The target is the GAIN-B domain of human adhesion G-protein coupled receptor G4. Its binding site is an exposed strand edge, flanked by hydrophobic side chains, short helices and loops.

Target sequence: MAFSIHSYEEGTDPEIFLGNVPVGGILASIYLPKSLTERIPLSNLQTILFNFFGQTSLFKTKNVTKALTTYVVSASISDDMFIQNLADPVVITLQHIGGNQNYGQVHCAFWDFENNNGLGGWNSSGCKVKETNVNYTICQCDHLTHFGVLMDLSRST

Starting minibinder, 89 residues: RRFRIPPGYTPPNFQAALVLPDGSVLVVAARFIRPGVLRLDLYVIDRRGRSTRWATVDLDISRLESGGQLLRAYERRARELLREYLRSQ

In silico complex, binder last:
Amino acid sequence: MAFSIHSYEEGTDPEIFLGNVPVGGILASIYLPKSLTERIPLSNLQTILFNFFGQTSLFKTKNVTKALTTYVVSASISDDMFIQNLADPVVITLQHIGGNQNYGQVHCAFWDFENNNGLGGWNSSGCKVKETNVNYTICQCDHLTHFGVLMDLSRST
Amino acid sequence: RRFRIPPGYTPPNFQAALVLPDGSVLVVAARFIRPGVLRLDLYVIDRRGRSTRWATVDLDISRLESGGQLLRAYERRARELLREYLRSQ
Repeated sequence: MAFSIHSYEEGTDPEIFLGNVPVGGILASIYLPKSLTERIPLSNLQTILFNFFGQTSLFKTKNVTKALTTYVVSASISDDMFIQNLADPVVITLQHIGGNQNYGQVHCAFWDFENNNGLGGWNSSGCKVKETNVNYTICQCDHLTHFGVLMDLSRST
Repeated sequence: RRFRIPPGYTPPNFQAALVLPDGSVLVVAARFIRPGVLRLDLYVIDRRGRSTRWATVDLDISRLESGGQLLRAYERRARELLREYLRSQ
């Protein structure tokens, strides 16, 4: 059970569990706002593709101050359609990978393909942390992108 | 809703899902099978959670230089595969 998807329809939450993850572990979830239906034609809404990235090596950068601490999840519309400035946020819940026992400050972010001269990189614009603890972070973002949570690399005392 | 894992299914590196209006789900499972090759399997999952593998394609990623290029190539190929299925219905 890798992640769950909450559709834009209120009152019915089809949870789609991908993979063979043990019971009780949802690694990532995306909650799409109902107001998305007011921004996008029905035909485009029916083409929303949800991705879960269980291997995070694609999203590595040479950033020495922050590191990705979660898996990556996305929702996107076909044909490179870019959806941003949503009135109601996309809500993303991401479990921290492994022993995130040195709970530091976290940042909700998206993978910006244009960063680092087109190599890509993390960007926190349009995202904020709604809730965080040792186990998970809840992000709110105003766009449909590839989401992850970065943790500040701690400084030893 | 949960879906049944098909026989021989191994955890993929990436998973994409498209939810259809009839309540079925299309799933693309992507696996690195050797250096420079990403294998995509398309599974069709009905409303009761029964799955069949509709197609397998291999994506040549040997000339891609960055994670961002690979990510875009994977997503494009996955969407193309999904469109091929939908056109065949």

The binder's first strand pairs with target F50 to G54, while its helix lies across target L49, F53 and L58. All structures are computed, and effects on binding are inferred from those models rather than measured. Each mutant is made from, and compared with, the template, meaning the best binder so far.

What does L70W do in the binder's helix?

Prediction: It is expected to reduce affinity. Tryptophan touches target L58 just as leucine does, but binder Y74 and R79 lose hydrogen bonds to the target. The bulky ring may disturb how the helix sits.

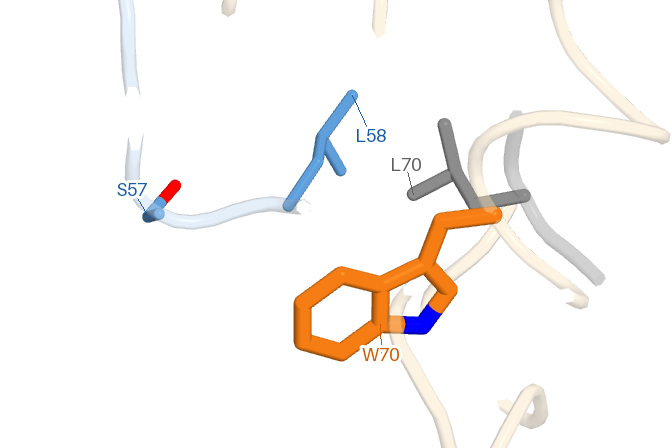
L70W beside target S57 and L58, with the old side chain gray, the new one orange and target residues blue. Throughout, dashed lines are the polar contacts of just the one model drawn; the text follows the consensus of the predictions, so the two can differ.

How does L70I fare at the same position?

Prediction: A slight gain in affinity is expected, and this mutant becomes the template. Isoleucine still rests on target L58, while binder L71 loses contact with target H146. The contacts do not explain the gain.

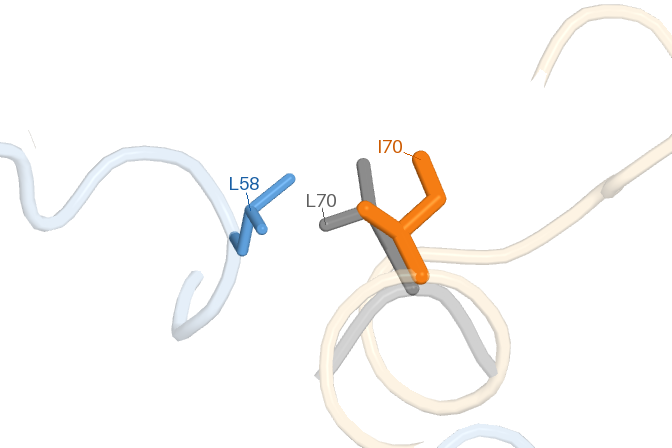
L70I beside target L58.

What follows from A17I in the pairing strand?

Prediction: Affinity is expected to stay about the same, so the mutation is not kept. Isoleucine retains the backbone hydrogen bond to target F50 and reaches target F3, I5 and L18. Lost helix contacts with target L49 and S78 may offset that packing.

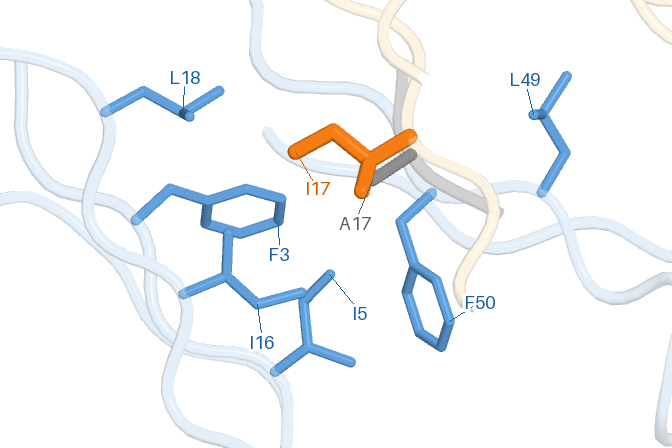
A17I among target F3, I5, L18 and F50.

What about the neighboring mutation A16S?

Prediction: Little change in affinity is expected, and the template stands. Serine keeps alanine's contact with target L49 and hydrogen-bonds to target N51. Binder Y74 loses its own bond to that asparagine, so one bond may simply replace another.

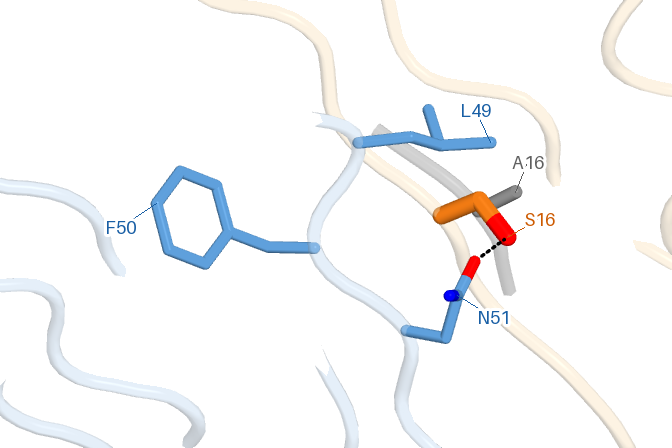
A16S with target L49, F50 and N51.

How does A16H compare with the template?

Prediction: It is expected to reduce affinity sharply. Like serine, histidine touches target L49 and bonds to target N51 as binder Y74 lets go. Their different outcomes suggest that this position has little room for a ring.

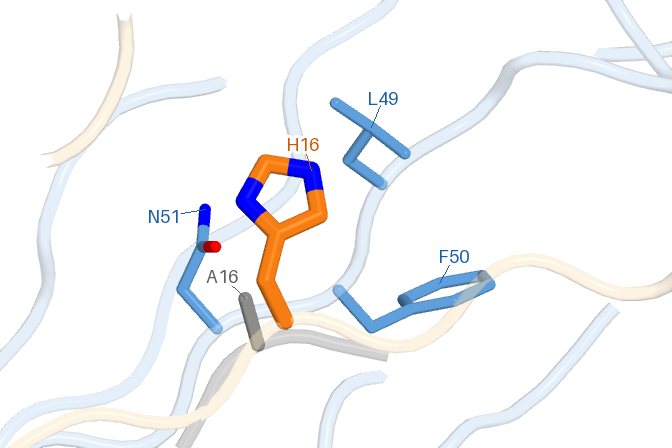
A16H with target L49, F50 and N51.

What does F14I do earlier in the strand?

Prediction: Lower affinity is expected. Phenylalanine spans target F53, Q55 and L58, whereas isoleucine reaches only F53. A flat aromatic ring probably covers this surface better than a short, branched chain.

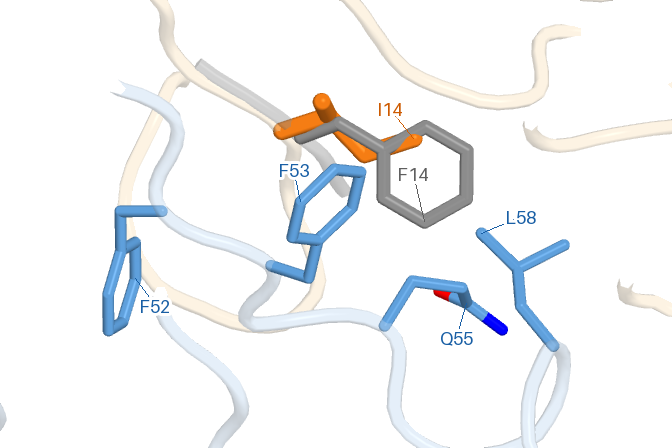
F14I near target F53, Q55 and L58.

What happens when A16S accompanies A17L?

Prediction: The pair is expected to leave affinity roughly unchanged, and neither is kept. Serine again bonds to target N51, and leucine adds packing against target F3, I5, I16, L18 and F50. Binder N13 loses its backbone bond to target Q55, perhaps canceling any benefit.

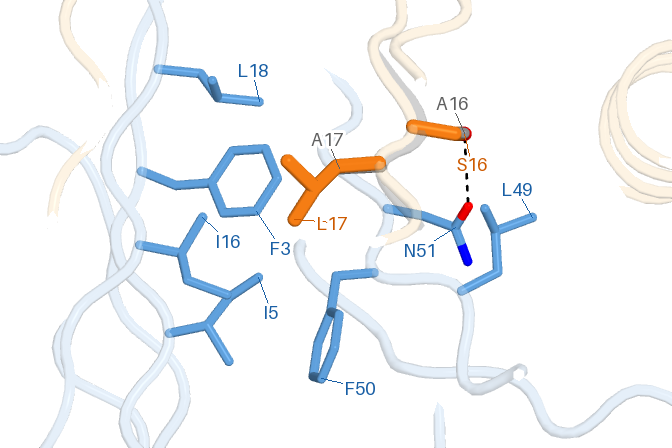
A16S and A17L with target F3, I16, F50 and N51.

How does the helix respond to E75Y?

Prediction: The mutation is expected to reduce affinity. Tyrosine preserves glutamate's hydrogen bond to target H146 and adds bonds to target N51 and S74. However, the binder shifts, its R72 leaves target F113 and its Y74 stops bonding to target N51. Accommodating the ring may cost more than the new bonds return.

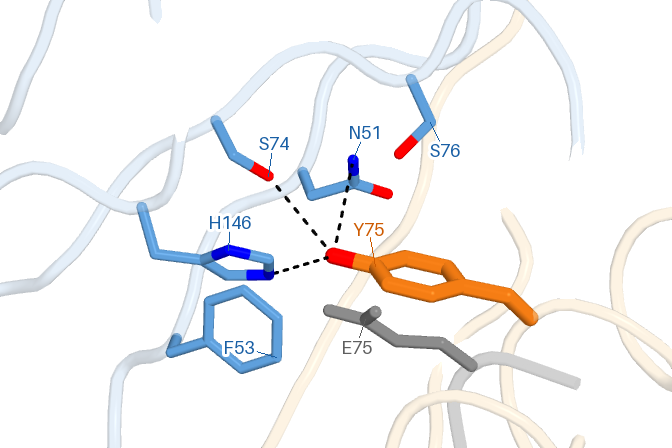
E75Y near target N51, S74 and H146.

What comes of combining F14I and A17I?

Prediction: A large drop in affinity is expected. Binder I14 holds target F53 and L58 but loses Q55, while binder I17 gains target F3 and I16. The binder moves and its N13 loses backbone bonds to target G54 and Q55, suggesting that the strand pairing frays.

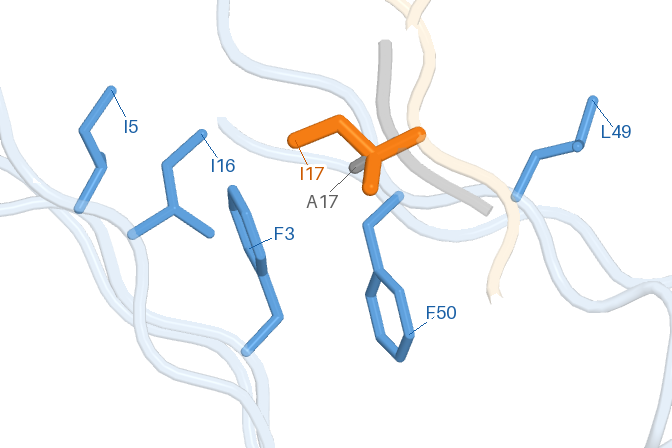
A17I among target F3, I16 and F50.

What if strand and helix exchange aromatic residues, through F14Y and Y74F?

Prediction: The exchange is expected to enhance affinity slightly, and both mutations join L70I in the template. As the binder resettles, its Y14 takes over the hydrogen bond to target N51, and its F74 lies against target F53 and L58. Moving the hydroxyl may satisfy the asparagine while preserving aromatic packing, though neither mutation can be credited alone.

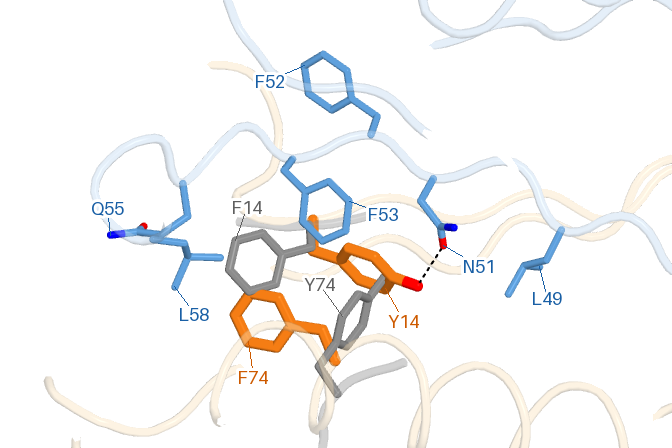
F14Y and Y74F around target N51, F53 and L58.

How do the strand mutations Y14I and V19P fare together?

Prediction: They are expected to reduce affinity. Isoleucine touches target F53 and L58 but cannot supply tyrosine's bond to target N51. Valine only grazes target Q46, whereas proline meets target L18 and F50. Proline often distorts strands, but its share of the loss is unclear.

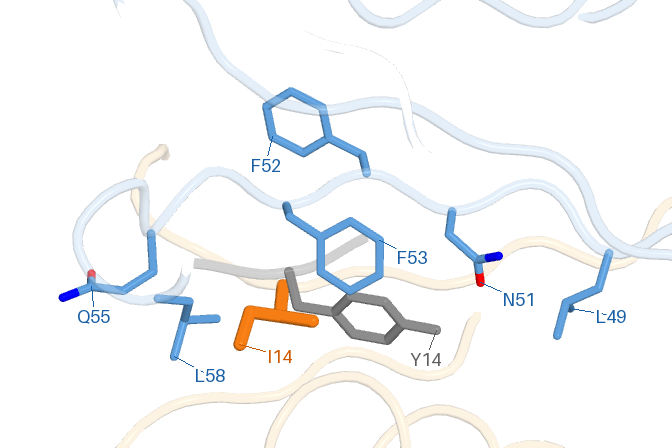
Y14I near target N51, F53 and L58.

What does P12E do in the loop before the strand?

Prediction: Affinity is expected to fall steeply. Proline makes only faint contact with target F52 and G54, while glutamate gains a backbone bond to target Q55 in a shifted complex. Proline's value may lie in stiffening the approach to the strand.

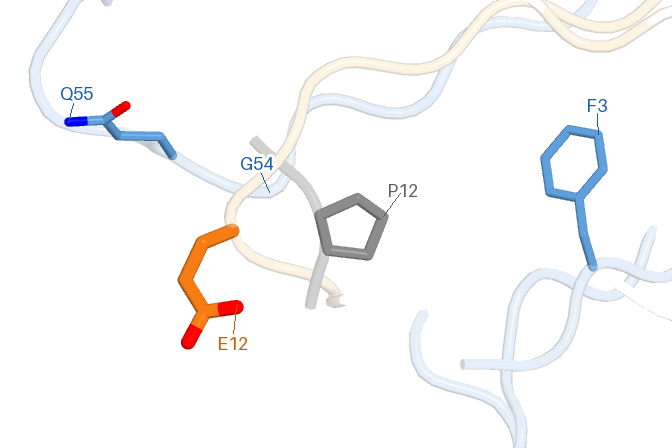
P12E beside target G54 and Q55.

What is the effect of R2Q in the N-terminal loop with G67L in the helix?

Prediction: Reduced affinity is expected. Both original residues scarcely reach the target. In the repositioned binder, glutamine contacts target F17 and forms a backbone bond to target L18, while leucine meets target L58, F59 and W111. These added contacts leave the decline unexplained.

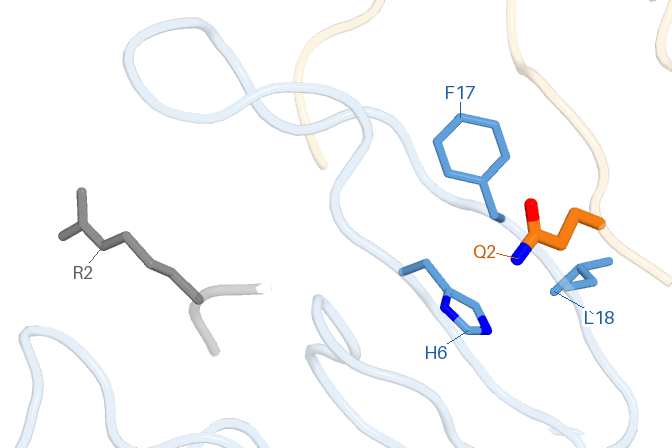
R2Q near target F17 and L18, with the old binder overlaid on the new pose.

How does P12E behave alongside A17I?

Prediction: This mutant is expected to reduce affinity. Glutamate again bonds through its backbone to target Q55, and isoleucine adds target F3 and I16. Given the result for P12E alone, losing proline is the likelier cause.

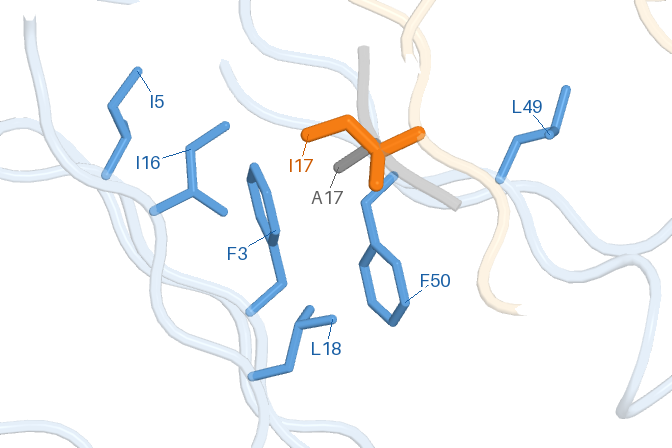
A17I among target F3, I16 and F50.

What does Y14I do by itself?

Prediction: Affinity is expected to decline. Isoleucine keeps target F53 and gains L58, but gives up both packing and hydrogen bonding with target N51. Together with F14I, this points to a preference for an aromatic ring.

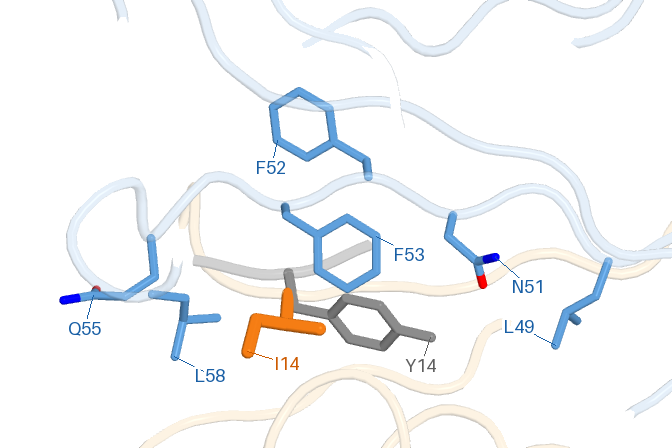
Y14I with target N51, F53 and L58.

What happens with Q15G and A16L in mid-strand?

Prediction: They are expected to reduce affinity greatly. Glycine keeps the backbone bond to target F52 but loses glutamine's packing there, and leucine touches target N51 as well as L49. Glycine may loosen the strand and leucine may crowd it, but the effects cannot be separated.

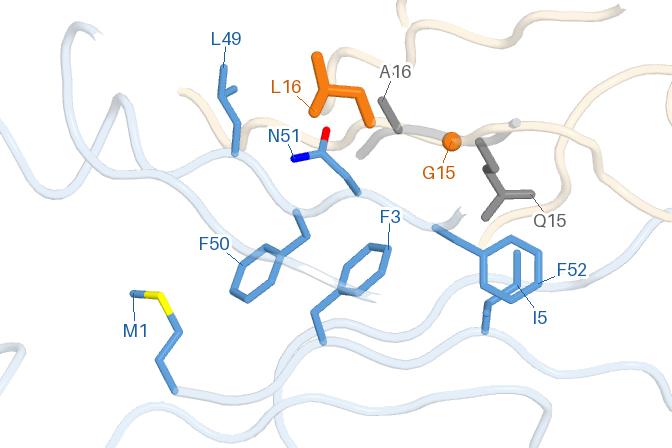
Q15G and A16L along target L49, N51 and F52.

How does Q15V fare?

Prediction: It probably lowers the modeled affinity, though this is uncertain, and it is not kept. Valine suits strands, retains both kinds of contact with target F52 and adds target I16, so the contacts offer no clear reason.

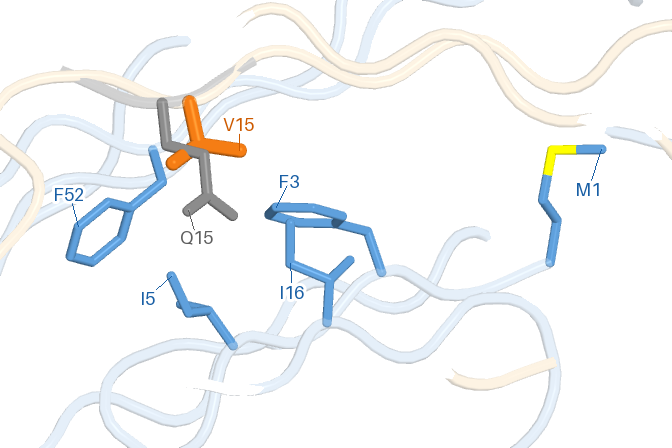
Q15V near target I16 and F52.

What does F3I do in the binder's N-terminal loop?

Prediction: It is expected to enhance affinity, and it enters the template. Phenylalanine lies against target I26, Q95 and Y136. Isoleucine instead nestles against target I16 and L18, with a backbone bond to I16. Binder R1 bonds to the backbone of target L18, and binder R2 forms a salt bridge with target E15. Those R1 and R2 contacts also appear in poorer mutants, so isoleucine's own fit may be what matters.

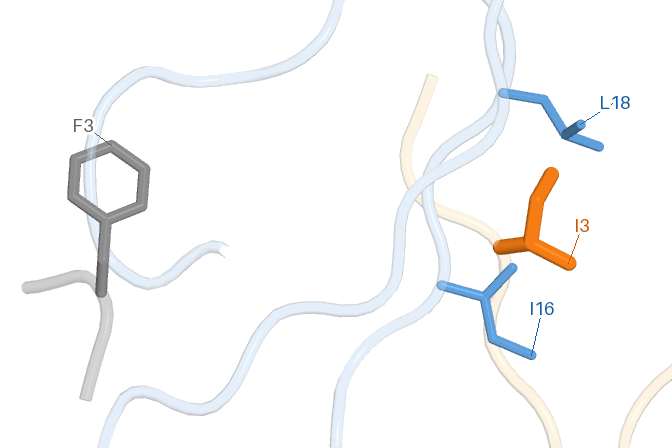
F3I near target I16 and L18, with the old binder overlaid on the new pose.

The best design overall carries F3I, F14Y, L70I and Y74F, and its predicted affinity is far higher than that of the starting binder.

Final sequence: RRIRIPPGYTPPNYQAALVLPDGSVLVVAARFIRPGVLRLDLYVIDRRGRSTRWATVDLDISRLESGGQILRAFERRARELLREYLRSQ

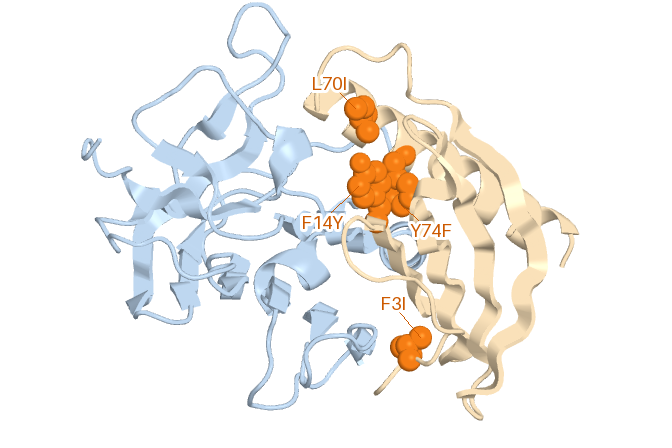
The final complex, with the target pale blue, the binder pale orange and side chains that differ from the start as orange spheres.

The predictions favor a binder strand whose positions 13, 15 and 17 pair through the backbone with target G54, F52 and F50. They favor proline at binder position 12, an aromatic ring at 14 over target F53, probably glutamine at 15, and a small residue at 16 against target L49. Larger hydrophobic residues at 17 bring no clear benefit. Near the N-terminus, isoleucine at 3 suits target I16 and L18.

On the binder's helix, hydrophobic I70, L71 and F74 cover the patch around target F53, L58 and F113. Beside them, binder E75 bonds to target H146, and binder R79 and R83 form salt bridges with target D79. The models advise against glutamate at binder position 12, isoleucine at 14, histidine at 16, tryptophan at 70, tyrosine at 75, and glycine at 15 combined with leucine at 16. Extra contacts alone are a poor guide to predicted affinity.